Designing a minibinder for a bacterial DUF2493 domain-containing protein

The target is a bacterial DUF2493 domain-containing protein: MSDVETFYCLIVGSRSFSDYELFVAKCDLLLRNWGSVVIVSGGARGADALAKRYAVDRGYCYMEFPADWDTYGRRAGYIRNRAMHEYISTHENRGVIAFWDGKSRGTRQSFSLAGSYSNPLRVVHVPVA

The starting minibinder is: NAIRRLQKRYGEDALTLAFLVTVALGEDEEDATEEEREKVRALRRKYRSPEALKAARAEYERELAEMEEILDRYGFQ

The predicted pose of the binder on its target:
């Protein structure tokens, strides 16, 4: 029964985070109850790039929300992050994994957004690059 | 279930509070929203000194680590 249920996992994190071994270890641990997963990311560098690689390596579906910098300028990152939180909030089985170095503003935005959309959140503390 | 309740308390309360105490100590103030600034002012009034804020931060960070260990053990529910 649980193996046919899909979990929607939003990945956010520092654009400088590059430790794939840590990324995999934490994601495998947090997703251990779920056989079918959709990885959702913003398609940026760092944690987002690791999320794309992880989805390929695990055979998970991957869904990317690119930011529209041409239309929204400085606000594009926030608008994209809000859209991702809103998207996963439409699914009962969902969560957010944030790889946060204690400095990234974009990653910190997801703490407030997760609360606003009642998306379960896990913060993985990572070193400053 | 108890793990889901812990997840909610972690994300909605504990994590936010630990971050806001860091801002109350003068770190990352420029990034705080107006709502966050109001909460930071309340924390500064509550604790009244940098030493008390540092002690609160240490306590909140220890509590976060304990929650994180449990949540990691059980995974997303």
């Amino acid at each position: 029964m649980s193996d046919v249920e899909t979990f929607y996992c939003l990945i956010v994190g520092s654009r400088s985070f590059s430790d794939y071994e840590l990324f995999v270890a934490k994601c495998d641990l947090l997703l251990r109850n779920w056989g079918s997963v959709v990885i959702v990311s913003g398609g940026a560098r760092g944690a987002d790039a690791l999320a794309k690689r992880y989805a390929v390596d695990r055979g998970y579906c991957y869904m990317e929300f690119p930011a529209d910098w041409d239309t929204y300028g400085r606000r594009a990152g926030y608008i994209r992050n809000r859209a991702m939180h809103e998207y996963i909030s439409t699914h009962e089985n969902r969560g957010v994994i944030a790889f946060w170095d204690g400095k990234s503003r974009g990653t910190r935005q997801s703490f407030s957004l997760a609360g606003s959309y009642s998306n379960p959140l896990r913060v993985v503390h990572v070193p400053v690059a | 279930n108890a793990i889901r309740r812990l997840q909610k308390r972690y994300g909605e309360d504990a994590l936010t509070l630990a971050f806001l105490v860091t801002v109350a100590l003068g770190e990352d103030e420029e990034d705080a929203t107006e709502e966050e600034r109001e909460k930071v002012r309340a924390l500064r009034r509550k604790y009244r000194s940098p030493e008390a804020l540092k002690a609160a931060r240490a306590e909140y960070e220890r509590e976060l680590a304990e929650m994180e260990e449990i949540l990691d053990r059980y995974g997303f529910q």

All structures here are generated by a model, and every effect on binding is predicted from them rather than measured.

What do the binder substitutions E68D/F76L do? The design ranks far lower than the start. Binder F76 lies against target F7, L30, G95, I97 and P120, whereas the smaller leucine keeps only F7 and L30 of these and picks up R122. The shorter D68 loses the hydrogen bond to target H125, and the binder shifts. Poorer filling of a hydrophobic pocket is a plausible cause, though either substitution could contribute.

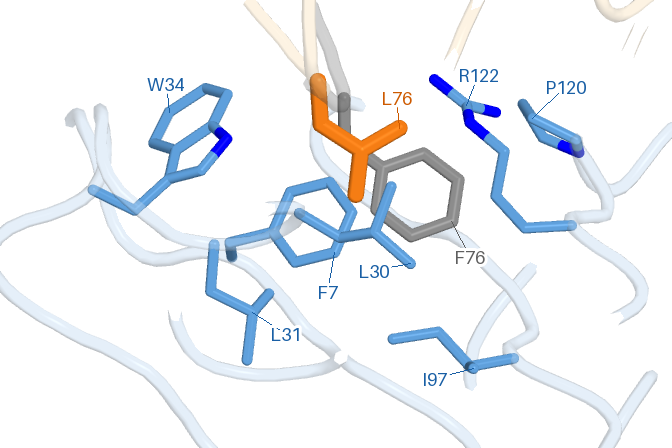
F76L near target F7, L30, I97 and P120, with the old side chain gray, the new one orange and target residues blue. Here and below, any dashes link polar atoms that lie close in one sampled model; a bond that most other predictions lack is treated as absent in the text.

How do the tyrosines of D31Y/L71Y fare? Predicted binding is greatly reduced. Binder D31 forms a salt bridge with target R105, but the uncharged Y31 finds no lasting partner. Y71 still rests on target R122, as the leucine does, yet the binder moves and its Y10 loses hold of target L121, R122 and V123.

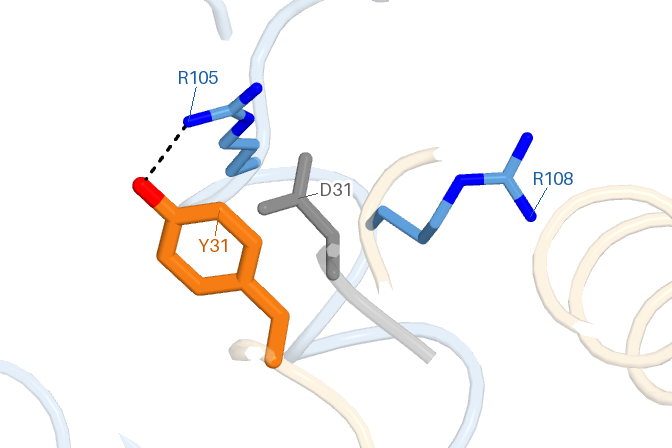
D31Y beside target R105 and R108.

What happens with Y10Q/L15R/D31E/R73K? The design ranks far below the start. Binder Y10 leans on target L121 and R122 and hydrogen-bonds to the V123 backbone, while glutamine offers only a bond to the L121 backbone. R15 brings a charge against hydrophobic target F111 and V123, and E31, though still acidic, loses the salt bridge to target R105. K73 preserves the backbone bond to target R32, so the other substitutions seem likelier causes.

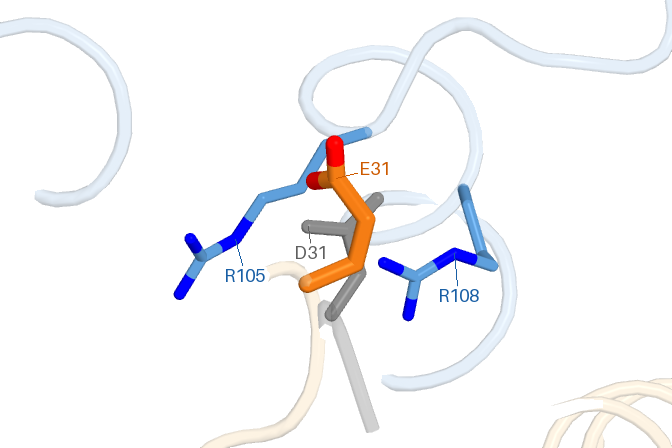
D31E with target R105 and R108.

How does the binder respond to F19R/A65R/E68D/F76E? The set is predicted to be very damaging, and the model cannot place the binder reliably. Position 65 has no steady contact to lose, but F19 normally lies against target R108, which could repel an arginine. E76 would also put a charge in the hydrophobic pocket, where shedding its surrounding water is costly.

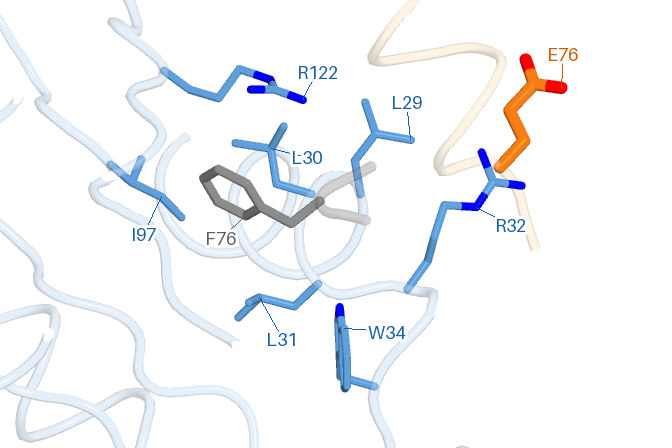
F76E laid onto the earlier pose, near target L30, W34 and I97.

What about G11E/E29N/L64G/F76D? By the model, this design is much less likely to bind, and its position on the target is uncertain. Of the replaced residues, only F76 makes steady target contact, which casts suspicion on the small, charged aspartate. Glycine at position 64 could also weaken the binder's third helix.

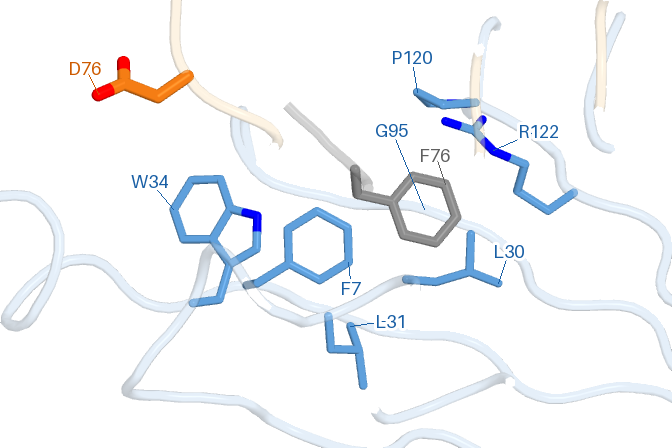
F76D laid onto the earlier pose, among target F7, L30, G95 and P120.

Where does F19K/D28L/E68L/R73D rank? It falls far lower than the start, with no dependable bound arrangement. Lysine replaces the ring that rests on target R108 with a like charge, and L68 cannot make the glutamate's hydrogen bond to target H125. Binder D28 only grazes target G102, and R73 bonds to target R32 through its backbone, so their roles are harder to judge.

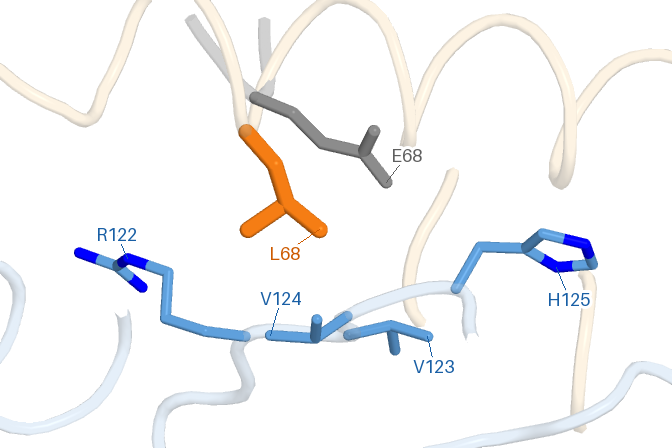
E68L beside target R122, V123, V124 and H125.

What comes of pairing A65R/F76D? Predicted binding is sharply reduced, and no clear pose emerges. Since binder A65 has no regular partner on the target, the simplest inference is that aspartate cannot stand in for the buried ring of F76. An effect of the arginine is not excluded.

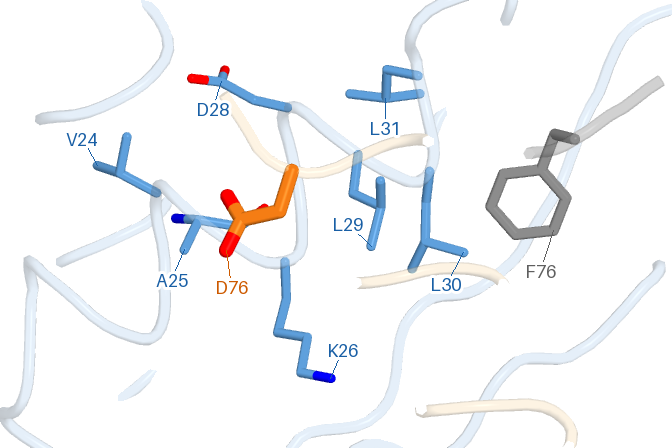
F76D laid onto the earlier pose, with target K26, L29, L30 and L31.

How does L71N/D72K/G75S/F76H, near the binder's C terminus, compare? It ranks far lower, and the model settles on no convincing complex. D72K turns the salt-bridge partner of target K26 into a like charge. N71 removes the leucine lying on target R122, while H76 offers the pocket a smaller, more polar ring.

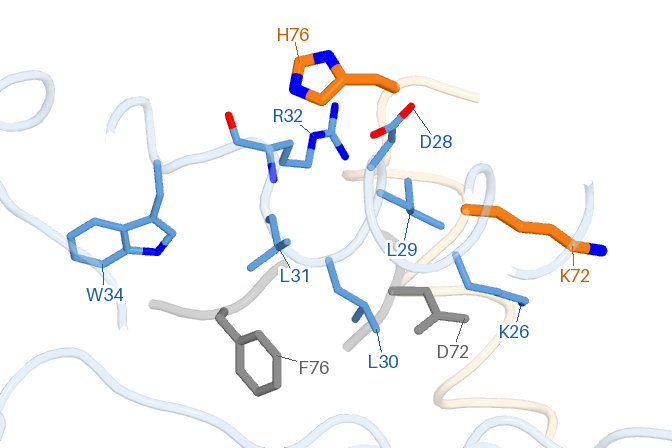
F76H/D72K laid onto the earlier pose, near target K26, L29, L30 and W34.

What is the effect of L15I/L71V/D72E/F76L? It is predicted to be highly damaging, leaving the binder's placement unresolved. Each residue keeps its chemical class, so shape may matter at the original contacts: binder L15 with target L121 and V123, L71 with target R122, D72 with target K26, and F76 with the pocket. Isoleucine and valine also tend to suit helices less well than leucine.

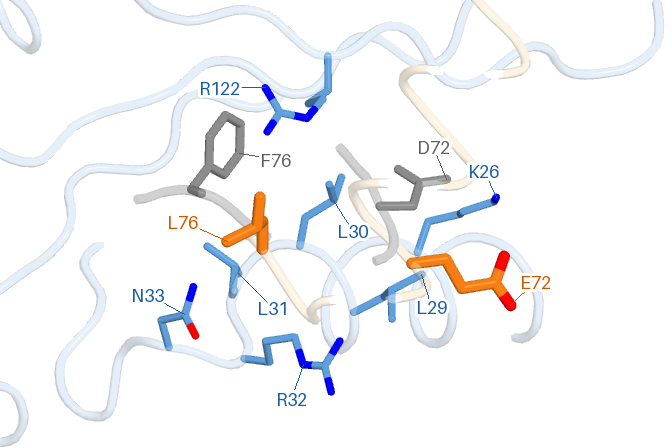
F76L/D72E laid onto the earlier pose, beside target K26, L29, L30 and R122.

Does L15F/D28T/D31V/Y74Q change the ranking? Yes, it ranks lower than the start. F15 adds target F111 to the leucine's contacts, and Q74 keeps the backbone bond to target N33. However, V31 gives up the salt bridge to target R105, and binder Y10 comes away from target L121, R122 and V123. These losses may outweigh the added packing.

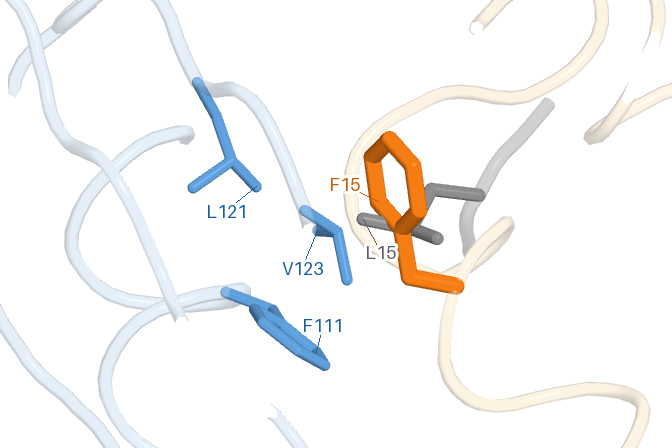
L15F against target F111, L121 and V123.

What follows from D31N/F76T? The model makes this design far less likely to bind and gives it no trustworthy pose. Asparagine lacks the charge that pairs with target R105, and threonine is probably too small and polar to fill the space among target F7, L30 and I97.

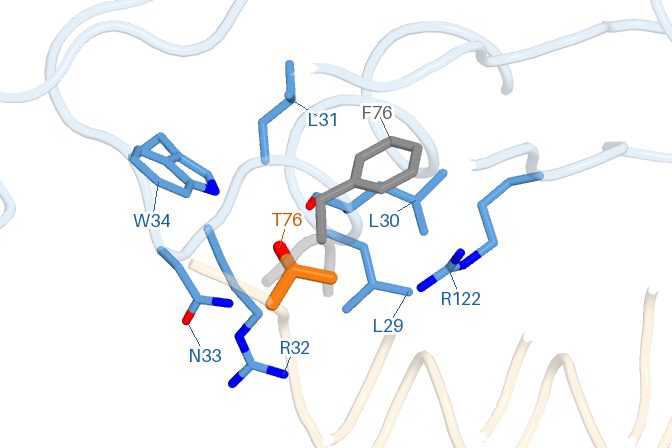
F76T laid onto the earlier pose, near target L30, N33 and W34.

How does D13A/Y74F fare? Predicted binding is greatly improved, and this design becomes the running best. Local contacts do not explain why: position 13 has no steady target contact before or after, and F74 makes the same backbone bond to target N33 as the tyrosine. Neither substitution can be credited alone.

Elsewhere, the interface rearranges. Binder Q7 gains a hydrogen bond to target R122, Y10 settles against target V123, and A14 meets target F111. Binder L15 moves to target F111 and S112, F19 leaves target R108, and D31 now sits by target R75 and Y78.

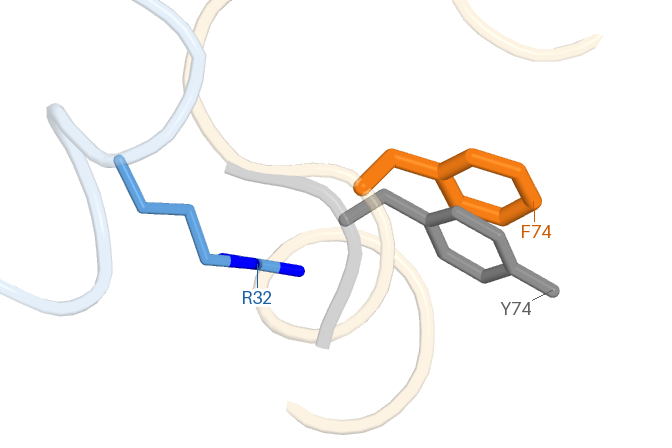
Y74F beside target R32.

With D13A/Y74F carried forward, what does D31Q/Q77T do? It ranks far lower than the running best. Neutral Q31 trades the salt bridge to target R75 and the packing on Y78 for a backbone bond to target R108. Binder A14, L17 and E30 also lose their respective contacts with target F111, W100 and R74. Position 77 only brushes the target either way, which suggests that the lost charge matters more.

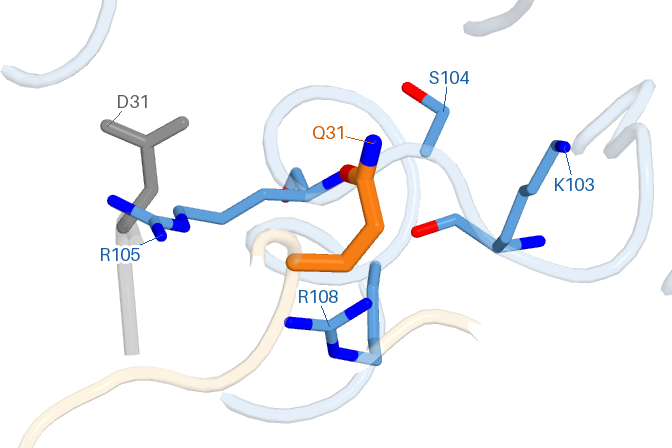
D31Q near target R105 and R108, with the old binder laid onto the new pose.

What happens with Q7W/L15Q/E27D/E29D? The combination is predicted to be advantageous and becomes the running best. W7 gives up the glutamine's hydrogen bonds but spreads across target P120, L121 and R122, a surface that plausibly suits a broad ring. Q15 keeps target S112 and lets go of F111.

In the binder's loop, D27 retains the salt bridge to target R108 and holds R105 by a backbone hydrogen bond instead, while D29 swaps its bridge to target R108 for a hydrogen bond to Q109. Binder L25, D28 and E68 gain contacts with target K103, R105 and R122, respectively. The improvement belongs to the whole set, which is carried forward.

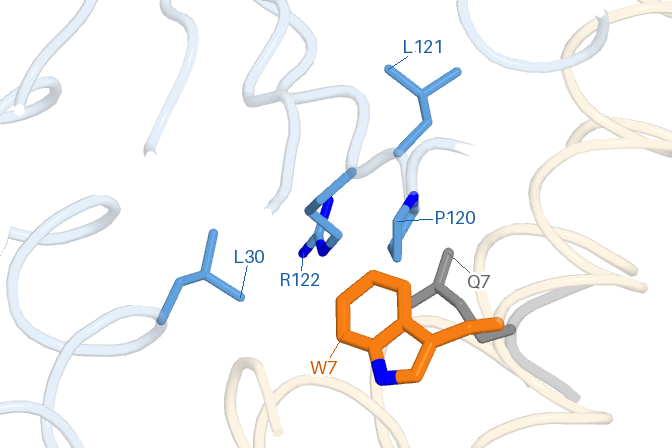
Q7W with target L30, P120, L121 and R122.

Where does Y10L/A14W/T22Y/D31V land? It ranks far below the running best, without a reliable pose. L10 lacks the hydroxyl with which tyrosine can bond to the target's V123 backbone, and V31 cannot pair with target R75. The bulky W14 and Y22 may also crowd target F111 and R108, where small residues sit in the running best.

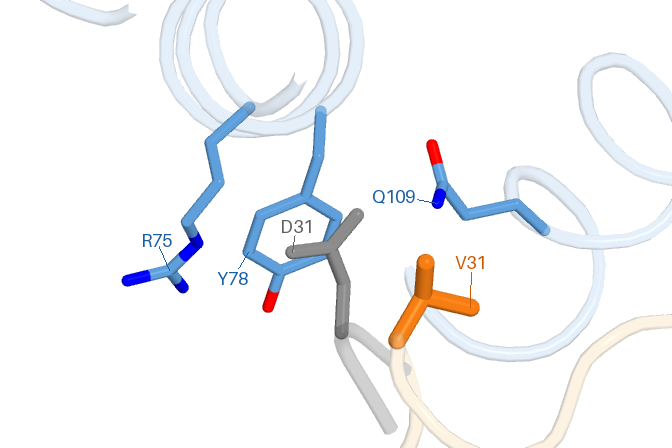
D31V laid onto the earlier pose, near target R75, Y78 and Q109.

How about Y10H/E30Y/E61Y/G75Q? Predicted binding is strongly reduced, and the bound geometry is unclear. Histidine may not reach the target's V123 backbone as Y10 does, and Y30 removes the acid paired with target R74. Binder G75 skims target L29, L30, R32 and N33, where glutamine might lack room or hinder the backbone's turn.

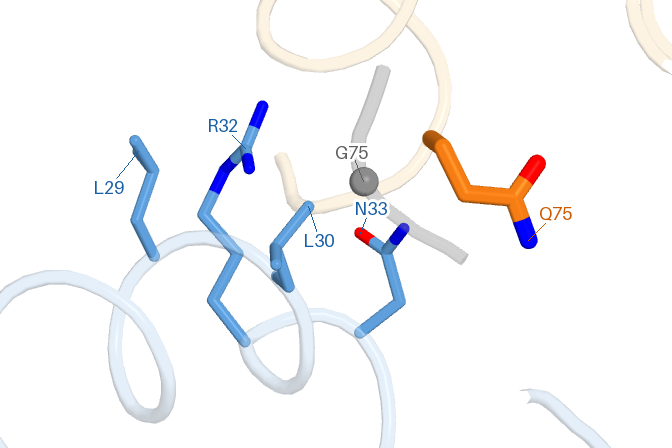
G75Q laid onto the earlier pose, beside target L29, L30, R32 and N33.

What does Q15E/A18G do to the prediction? The pair is predicted to be tolerated, ranking about the same, and is not carried forward. E15 adds contact with target F111 and a hydrogen bond to S112. G18 loses the alanine's packing against target R108 and F111 but bonds to R108 through the backbone. Gains and losses may roughly cancel.

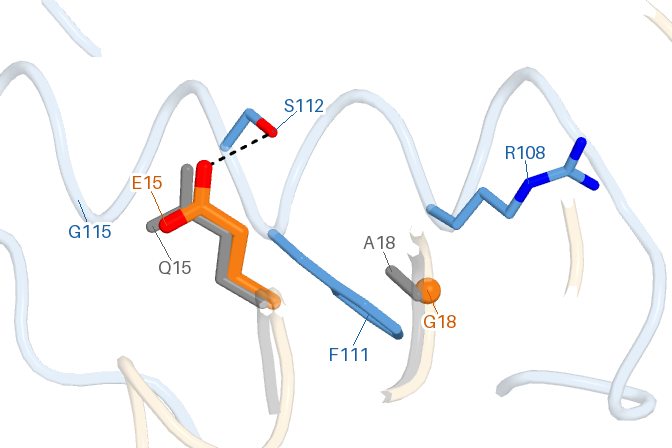
Q15E/A18G with target R108, F111 and S112.

How does A14M/T22D/D27Y/Q77F compare? By the model, it is much less likely to bind. Several contacts look attractive: M14 extends from target F111 to W100, L121 and V123, D22 forms a salt bridge with target R108, and F77 reaches target W34 and P120. Yet Y27 loses the aspartate's bridge to R108, and binder V21, L25 and D28 lose contacts with target W100, K103 and R105. The local gains seem to come at the expense of the neighbouring fit.

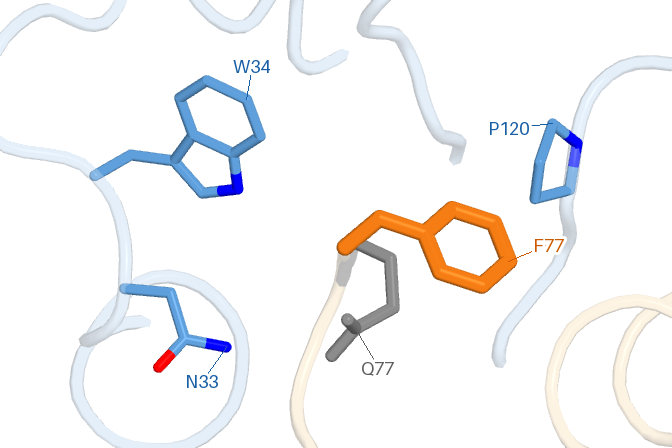
Q77F near target N33, W34 and P120.

The best design overall carries Q7W/D13A/L15Q/E27D/E29D/Y74F, ranks far higher than the start and has a confidently predicted interface: NAIRRLWKRYGEAAQTLAFLVTVALGDDDEDATEEEREKVRALRRKYRSPEALKAARAEYERELAEMEEILDRFGFQ

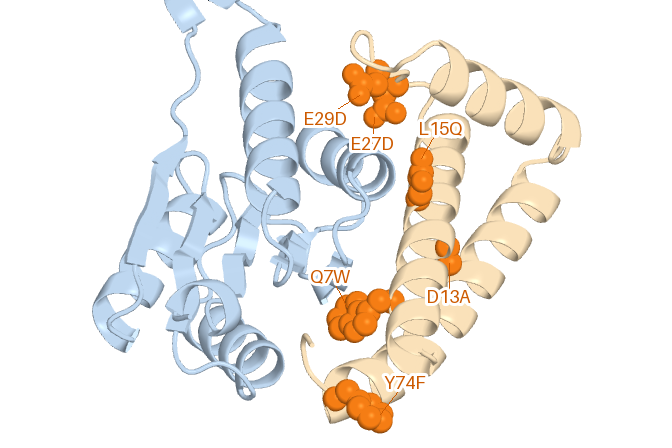
The whole final complex, with the target pale blue, the binder pale orange and the side chains that differ from the start as orange spheres.

The predictions favor a binder that places F76 in the pocket formed by target F7, L30, G95, I97 and P120, with the nearby backbone bonding to target L30, R32, N33 and W34. On the first helix, they favor aromatic W7 and Y10 along target P120 to V123, small residues at 14 and 18 against target F111, and hydrophobic L17 and V21 on target W100.

They also favor acids facing the target's arginines: binder D27 with R108, E30 with R74, D31 with R75, and E68 and D72 with R122. Because substitutions always come in groups here, each single-position preference is an inference. Still, every design that replaces binder F76, Y10 or D31 ranks far lower or lower, even with a similar side chain. The predictions argue for keeping those residues and for avoiding charge in the hydrophobic pocket, loss of the paired acids, and added bulk that displaces neighbouring contacts.